The target is a VapC family toxin from a type II toxin-antitoxin system of Cytophagales. Toxins of this family are generally ribonucleases held in check by a partner antitoxin.

Target sequence: MGTAYLLDTNAISKGLRGLFSEDGLAFFRSVVDTEANFSVITRIELLGFNPEDSKTEQTFQLFISEGYEYELTEEIVQATINLRKTVKIKLPDAIIAATALVHKMTLVSDNDTDFLRVPKLKYVNPARL

The binder is a helical miniprotein of 86 residues.

Starting sequence: SDELNALIDEATRELAREGFASADTRLGLMVALLLAHMRVRKQHREEAEARGESPVFSPGQREAIKAETREVLLAAVAELKAEQAQ

In silico complex, binder last:
């Protein structure tokens, strides 16, 4: 049984734009080779961003259409509520962290400041590899 | 996987020998390969789920996914070469 990973918005954006070191990109590729999981919040953030480059926008759209999206279920809503009672964290990040916790996934992100404060959250930052 | 990373590296070196060497070319091949692999894996997962089978791929399924993904990458390389020749 291998580790399952949840990718946040910046991890996907940087990975697809080649903005990690070779080690970080190799890790990003290995995660996607297993399965690219992300929250519906990540779809909203990634596709709600208006990049200057239409090729980048098309790449993001294809990635989202081919990956595995996790819905905002009642279980994740409750986990998000509980998390925000104990950790000062913005709502989109709380939902993403809660999604990883509920589904027992390791979160892949470059937001050390927020995510290292989340209890029991498994976390990898490709930029520090 | 190591095998797919090796495919990216091999294709990049092939295109470099043909005069297409650039960071944009390597990034483009990486993205194309990732997207192809995701699509192929998704098709296999959906077929397995339709049959009520485990979401964990068998060795035979993994080999089929790699072979199909390799063919997509080779087609993309051929298209780049054809576009450059025009």
């Amino acid at each position: 049984m291998g580790t399952a990973y949840l990718l946040d918005t910046n991890a996907i954006s940087k990975g697809l734009r080649g903005l990690f070191s070779e080690d970080g990109l190799a890790f990003f590729r290995s995660v996607v080779d297993t399965e690219a999981n992300f929250s519906v919040i990540t779809r909203i953030e990634l596709l709600g961003f208006n990049p200057e480059d239409s090729k980048t926008e098309q790449t993001f759209q294809l990635f989202i259409s081919e990956g595995y999206e996790y819905e905002l279920t009642e279980e994740i809503v409750q986990a998000t509520i509980n998390l925000r009672k104990t950790v000062k964290i913005k709502l989109p990040d709380a939902i993403i962290a809660a999604t990883a916790l509920v589904h027992k996934m390791t979160l892949v992100s470059d937001n050390d400041t927020d995510f290292l404060r989340v209890p029991k959250l498994k976390y990898v930052n490709p930029a520090r590899l | 996987s190591d095998e797919l990373n090796a495919l990216i590296d091999e294709a990049t070196r092939e295109l470099a020998r043909e005069g297409f060497a650039s960071a944009d070319t390597r990034l483009g091949l990486m993205v194309a390969l990732l997207l192809a692999h995701m699509r192929v894996r998704k098709q296999h997962r959906e077929e397995a789920e339709a049959r009520g089978e485990s979401p964990v791929f068998s060795p035979g399924q993994r080999e089929a996914i790699k072979a199909e993904t390799r063919e997509v990458l080779l087609a993309a390389v051929a298209e780049l070469k054809a576009e450059q020749a025009q």

The site is formed mainly by target helices and the loops beside them. F28, V32, L62 and F63 make a hydrophobic patch, accompanied by the basic R17 and R29 and the acidic D33, E35 and E66. The starting binder meets this surface chiefly through helix 2. All structures and effects described here come from computational prediction, and none has been confirmed by experiment. Each round tests a mutation against the reference, the best design up to that point.

## Round 1: L35Y

Binder L35, in helix 2, rests against target L62 and F63. Changing it to tyrosine is predicted to impair binding severely. The mutant cannot be placed reliably on the target, so its contacts are unknown. The hydrophobic patch may lack room for a larger ring bearing a polar hydroxyl.

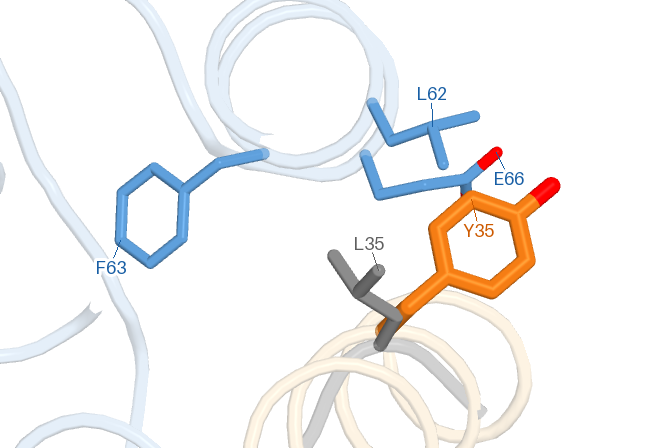
L35Y near target L62, F63 and E66, with the old side chain in gray, the new one in orange and target residues in blue. The close-ups each come from a single predicted structure, whose polar contacts are dashed; the discussion ignores those that don't recur across predictions.

## Round 2: K42R

Further along helix 2, K42 hydrogen bonds to the backbone of target S65 and lies against E66. Arginine here leaves predicted binding essentially unchanged and is not adopted. It keeps the packing with E66 and forms a salt bridge to it, but loses the backbone bond. One polar interaction seems to substitute for the other.

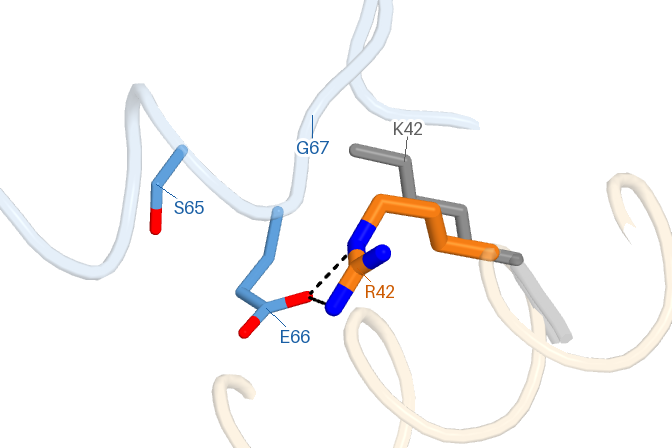
K42R beside target S65, E66 and G67.

## Round 3: L27N

L27N puts a small amide in place of a helix 2 leucine that leans on target R17. The mutation is computed to be unfavorable. Asparagine gives up that packing for hydrogen bonds to the backbone of target L16 and G18. Such bonds must compete with water, and they probably do not repay the lost nonpolar contact.

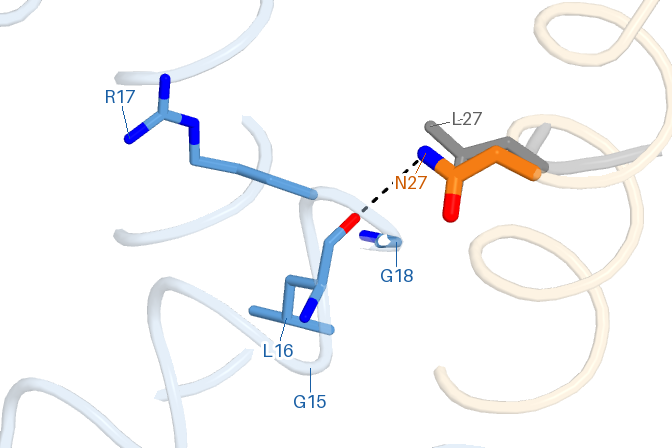
L27N with target G15, L16, R17 and G18.

## Round 4: N5P

In helix 1, N5 both packs against target R29 and hydrogen bonds to it. Proline is computed to be about neutral, and the reference stands. The new residue only grazes target R29 and D33, while binder R41 loses its bond to the D33 backbone. These interactions appear to count for little in this design, and proline is often tolerated near the start of a helix.

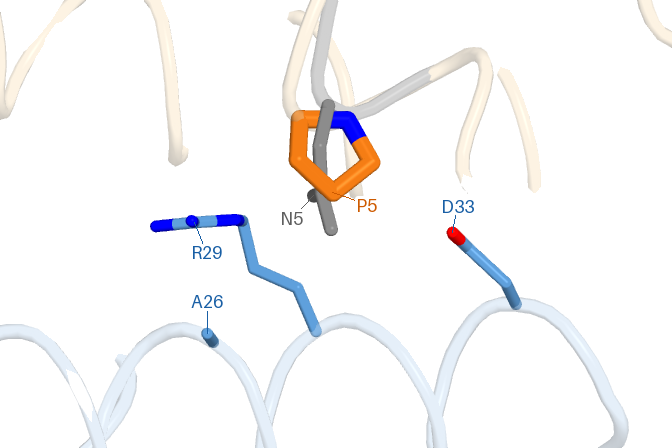
N5P alongside target A26, R29 and D33.

## Round 5: R39K

R39 of helix 2 sits against target E66. Exchanging it for lysine has no appreciable effect on predicted binding, so arginine stays. Lysine makes the same contact, although the bond from binder R41 to the target D33 backbone again disappears. Either long, positive side chain seems adequate next to this glutamate.

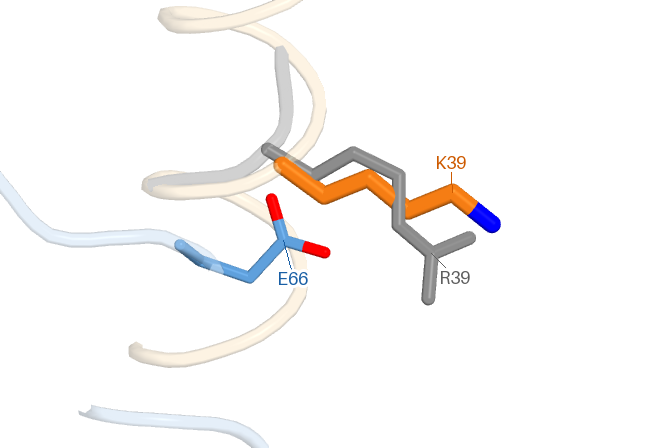
R39K next to target E66.

## Round 6: H37F

H37, in helix 2, touches target D33 and forms a hydrogen bond with it. Phenylalanine at this position is predicted to improve binding greatly, and H37F becomes the reference.

The new ring still lies against D33, without the hydrogen bond. Elsewhere, binder N5 and R41 gain bonds to the backbone of target A26 and V32, respectively, and binder L34 trades contact with target R29 for F63. A nonpolar ring may let the helix settle better onto the hydrophobic patch, which would outweigh the lost bond.

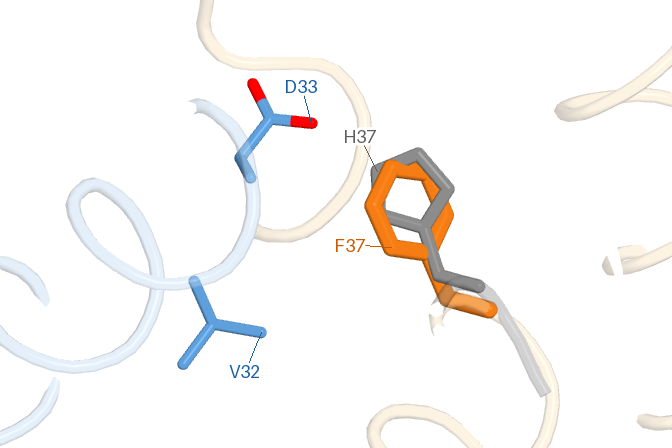
H37F beside target V32 and D33.

## Round 7: M38H

The neighboring binder residue, M38, contacts target V32, F63 and E66. Its replacement by histidine is computed to be strongly unfavorable, and no dependable bound arrangement emerges. Flexible, nonpolar methionine can adapt to the space between these residues, which a rigid and more polar ring probably cannot do.

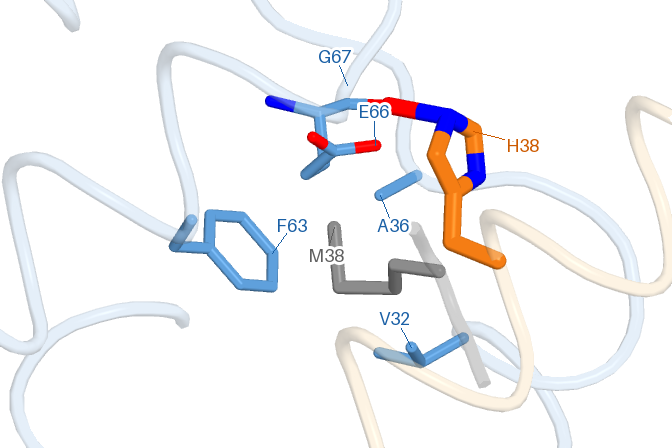
M38H among target V32, A36, F63, E66 and G67.

## Round 8: R62I

Binder R62 belongs to helix 3 and has no stable contact with the target in the reference. Isoleucine there is predicted to impair binding substantially. It makes no lasting contact either, but helix 1 loosens: N5 loses its bond and packing with target A26, and I8 leaves target R29, which binder L34 now touches again. The effect looks indirect, perhaps arising from how the binder's helices sit together.

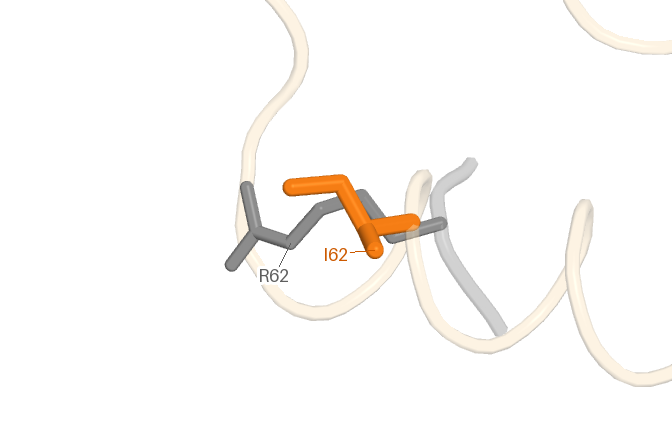
R62I, with no target residue close enough to be drawn.

## Round 9: R45K

R45, in helix 2, forms a salt bridge with target E35. With lysine in its place, computed binding is about the same, and the mutation is not carried forward. Lysine keeps the bridge and also reaches target Y68. Binder L4 gains a backbone hydrogen bond and binder R62 a salt bridge, both with target D33, while binder R41 loses its packing and salt bridge with E35. These gains and losses may roughly cancel.

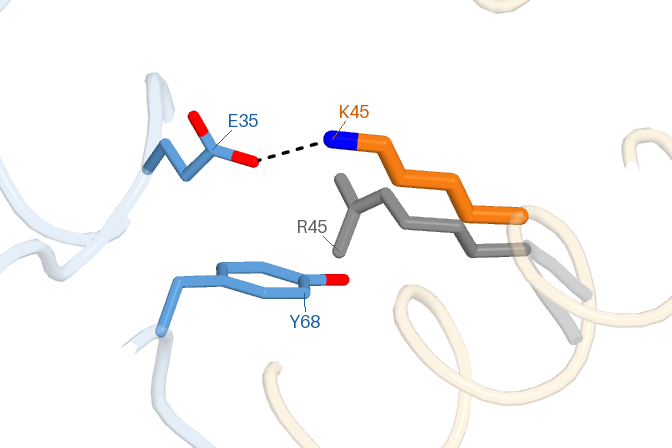
R45K with target E35 and Y68.

## Round 10: K42A

K42A removes most of the lysine side chain that bonds to the target S65 backbone and lies along E66. The computed effect is highly unfavorable. Alanine scarcely reaches E66, and binder L34 loses contact with target F63. Since arginine is tolerated in round 2, the position seems to need length, positive charge or both, more than one particular hydrogen bond.

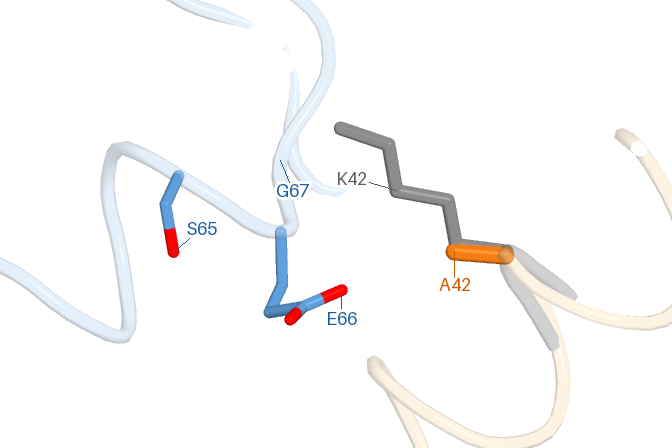
K42A near target S65, E66 and G67.

## Round 11: L34F

In the reference, L34 of helix 2 nestles against target F28, V32 and F63. Enlarging it to phenylalanine is predicted to impair binding sharply. The modelled complex is too uncertain to assign contacts. Both residues are hydrophobic, so the likely difficulty is shape, with a broad ring crowding a space that accommodates leucine.

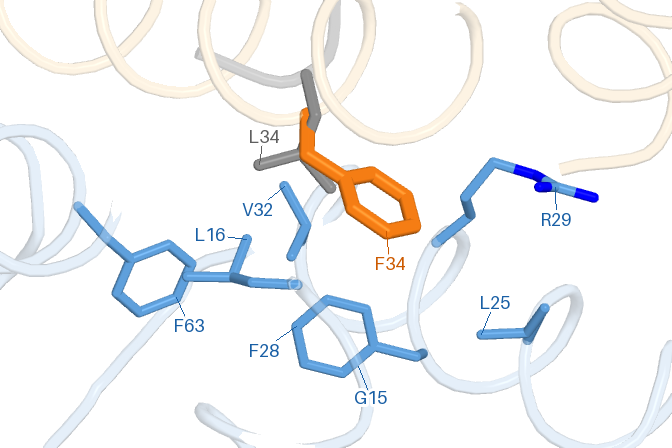
L34F among target G15, L16, L25, F28, R29, V32 and F63.

## Round 12: R41M

R41, in helix 2, hydrogen bonds to the backbone of target V32 and D33, and meets E35 through packing and a salt bridge. Methionine is computed to be strongly favorable, making H37F+R41M the reference.

M41 keeps none of those polar interactions and simply rests on D33. That aspartate gains other partners: binder L4 forms a backbone hydrogen bond with it, and binder R62 both bonds to its backbone and forms a salt bridge. Removing one arginine may clear the way, sterically or electrostatically, for the other to engage. Similar contacts appear in round 9 without a net benefit, however, so methionine's own packing may also matter.

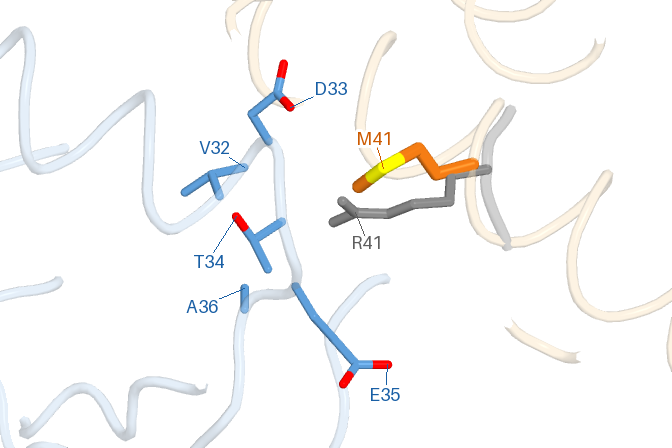
R41M with target V32, D33, T34, E35 and A36.

## Round 13: F57L

F57 lies in the binder loop between helices 2 and 3 and makes no persistent contact with the target. Leucine here is predicted to impair binding markedly. It too stays clear of the target, and the contacts do not explain the result. The aromatic ring might support the binder's own fold.

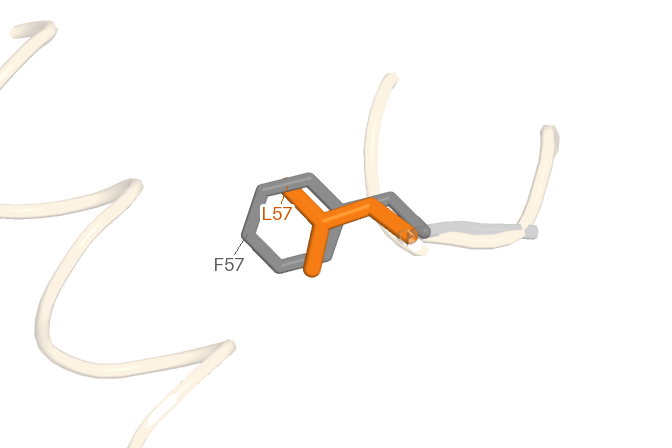
F57L in a binder loop, with no target residue near enough to show.

## Round 14: Q61R

Q61, in helix 3, also lacks a regular partner on the target. Mutation to arginine is computed to be very unfavorable. The arginine finds no partner there either, and binder M41 loses its contact with target D33. Extra bulk and charge next to binder R62 could disturb this part of the interface, although the link is uncertain.

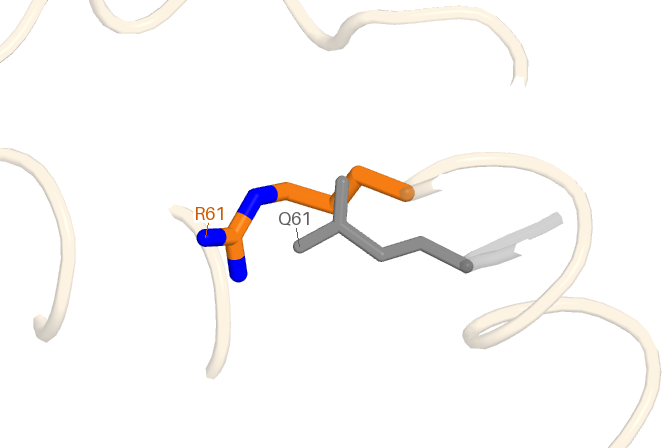
Q61R, with no target residue within drawing range.

## Round 15: R45K

Lysine again replaces the arginine that pairs with target E35, now in a binder carrying M41. This time the mutation is predicted to impair binding greatly. As before, lysine keeps the salt bridge and touches target Y68, so its own contacts do not account for the difference. Possibly the D33 contacts gained in round 9 mask a cost of lysine, whereas this reference already has them. The link to E35 may also depend more on R45 once R41 is gone.

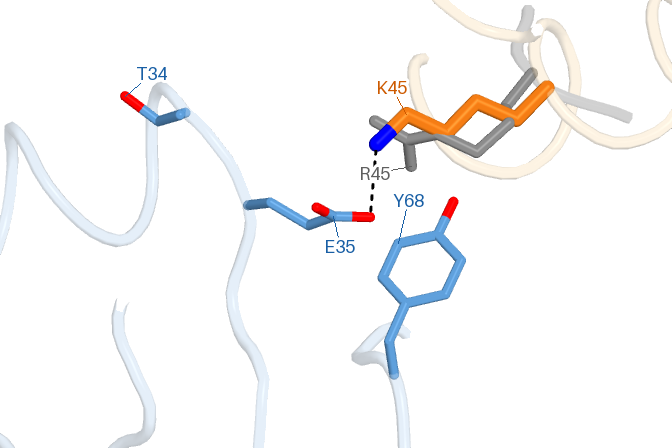
R45K near target T34, E35 and Y68.

## Round 16: L4M

L4, in helix 1, fits against target R29, V32 and D33 and makes a backbone hydrogen bond to D33. Methionine is computed to be unfavorable by a wide margin. It holds no consistent contact with the target, and binder E3 and N5 lose their hydrogen bonds to target D33 and A26. Helix 2 gains some packing, with V31, L34 and F37 meeting target L16, R29 and V32, respectively. Branched leucine seems to seat the start of helix 1 in a way that these gains cannot replace.

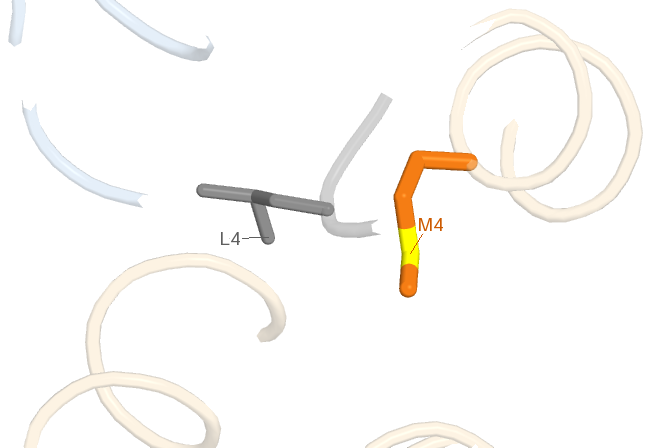
L4M, with the old binder laid onto the new pose and no target residue close enough to be drawn.

## Round 17: S1H

The binder's first residue, S1, makes a backbone hydrogen bond to target D33 in the starting design but has no stable contact in the reference. Histidine is neutral for predicted binding and is not kept. It does not settle on the target either, as might be expected of a mobile chain end.

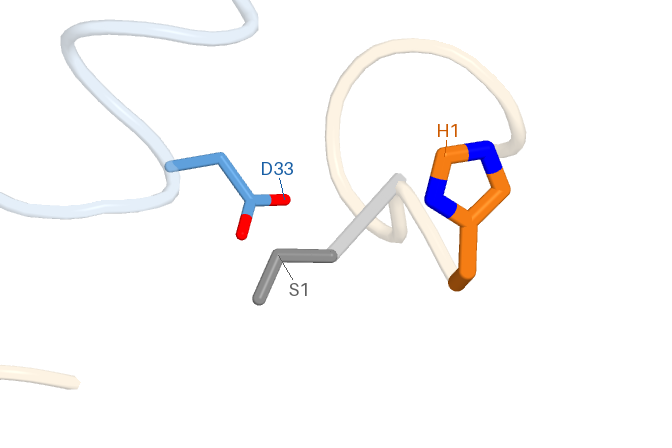
S1H with target D33.

## Round 18: R62G

Binder R62 now forms a salt bridge with target D33 and a hydrogen bond to its backbone. Reducing it to glycine is predicted to impair binding severely, and the binder's position on the target becomes uncertain. Glycine cannot supply these side-chain interactions and may also weaken helix 3. Because R62I is costly even before the D33 contacts are established, arginine probably has a structural role as well.

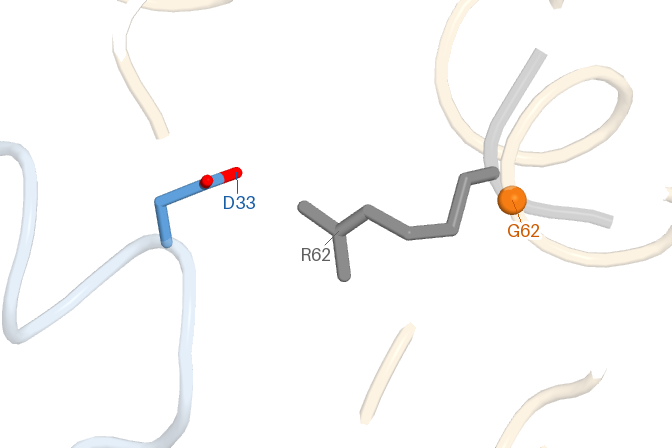
R62G near target D33.

## The resulting design and the target's preferences

The best design overall is H37F+R41M. Its predicted binding is far better than that of the starting design, and its interface is modelled with confidence.

Final sequence: SDELNALIDEATRELAREGFASADTRLGLMVALLLAFMRVMKQHREEAEARGESPVFSPGQREAIKAETREVLLAAVAELKAEQAQ

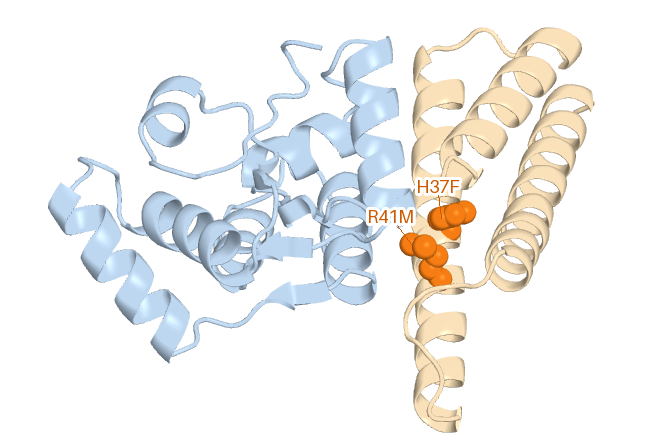
The whole final complex, with the target in pale blue, the binder in pale orange and the side chains changed by H37F+R41M as orange spheres.

The predictions favor a helix that presents nonpolar side chains of moderate size to target F28, V32, L62 and F63. Binder L34, L35 and M38 fill this role, and the ring tried at each position is strongly disfavored. Leucine is also preferred to methionine at binder position 4, against target R29, V32 and D33, and to asparagine at position 27, against R17.

Around target D33, the predictions favor nonpolar packing from binder F37 and M41, with polar interactions supplied by R62 and the backbone of helix 1. The glutamates are best met by long, basic side chains. Lysine or arginine serves at binder positions 39 and 42 beside target E66, while arginine is preferred at position 45 beside E35 once M41 is present. Positions 1 and 5 tolerate the mutations tried.

The computed results argue against truncating binder K42, replacing R62, or assuming that additional hydrogen bonds will make up for lost packing. They also favor keeping binder F57 and Q61, which appear to support the interface without being part of it.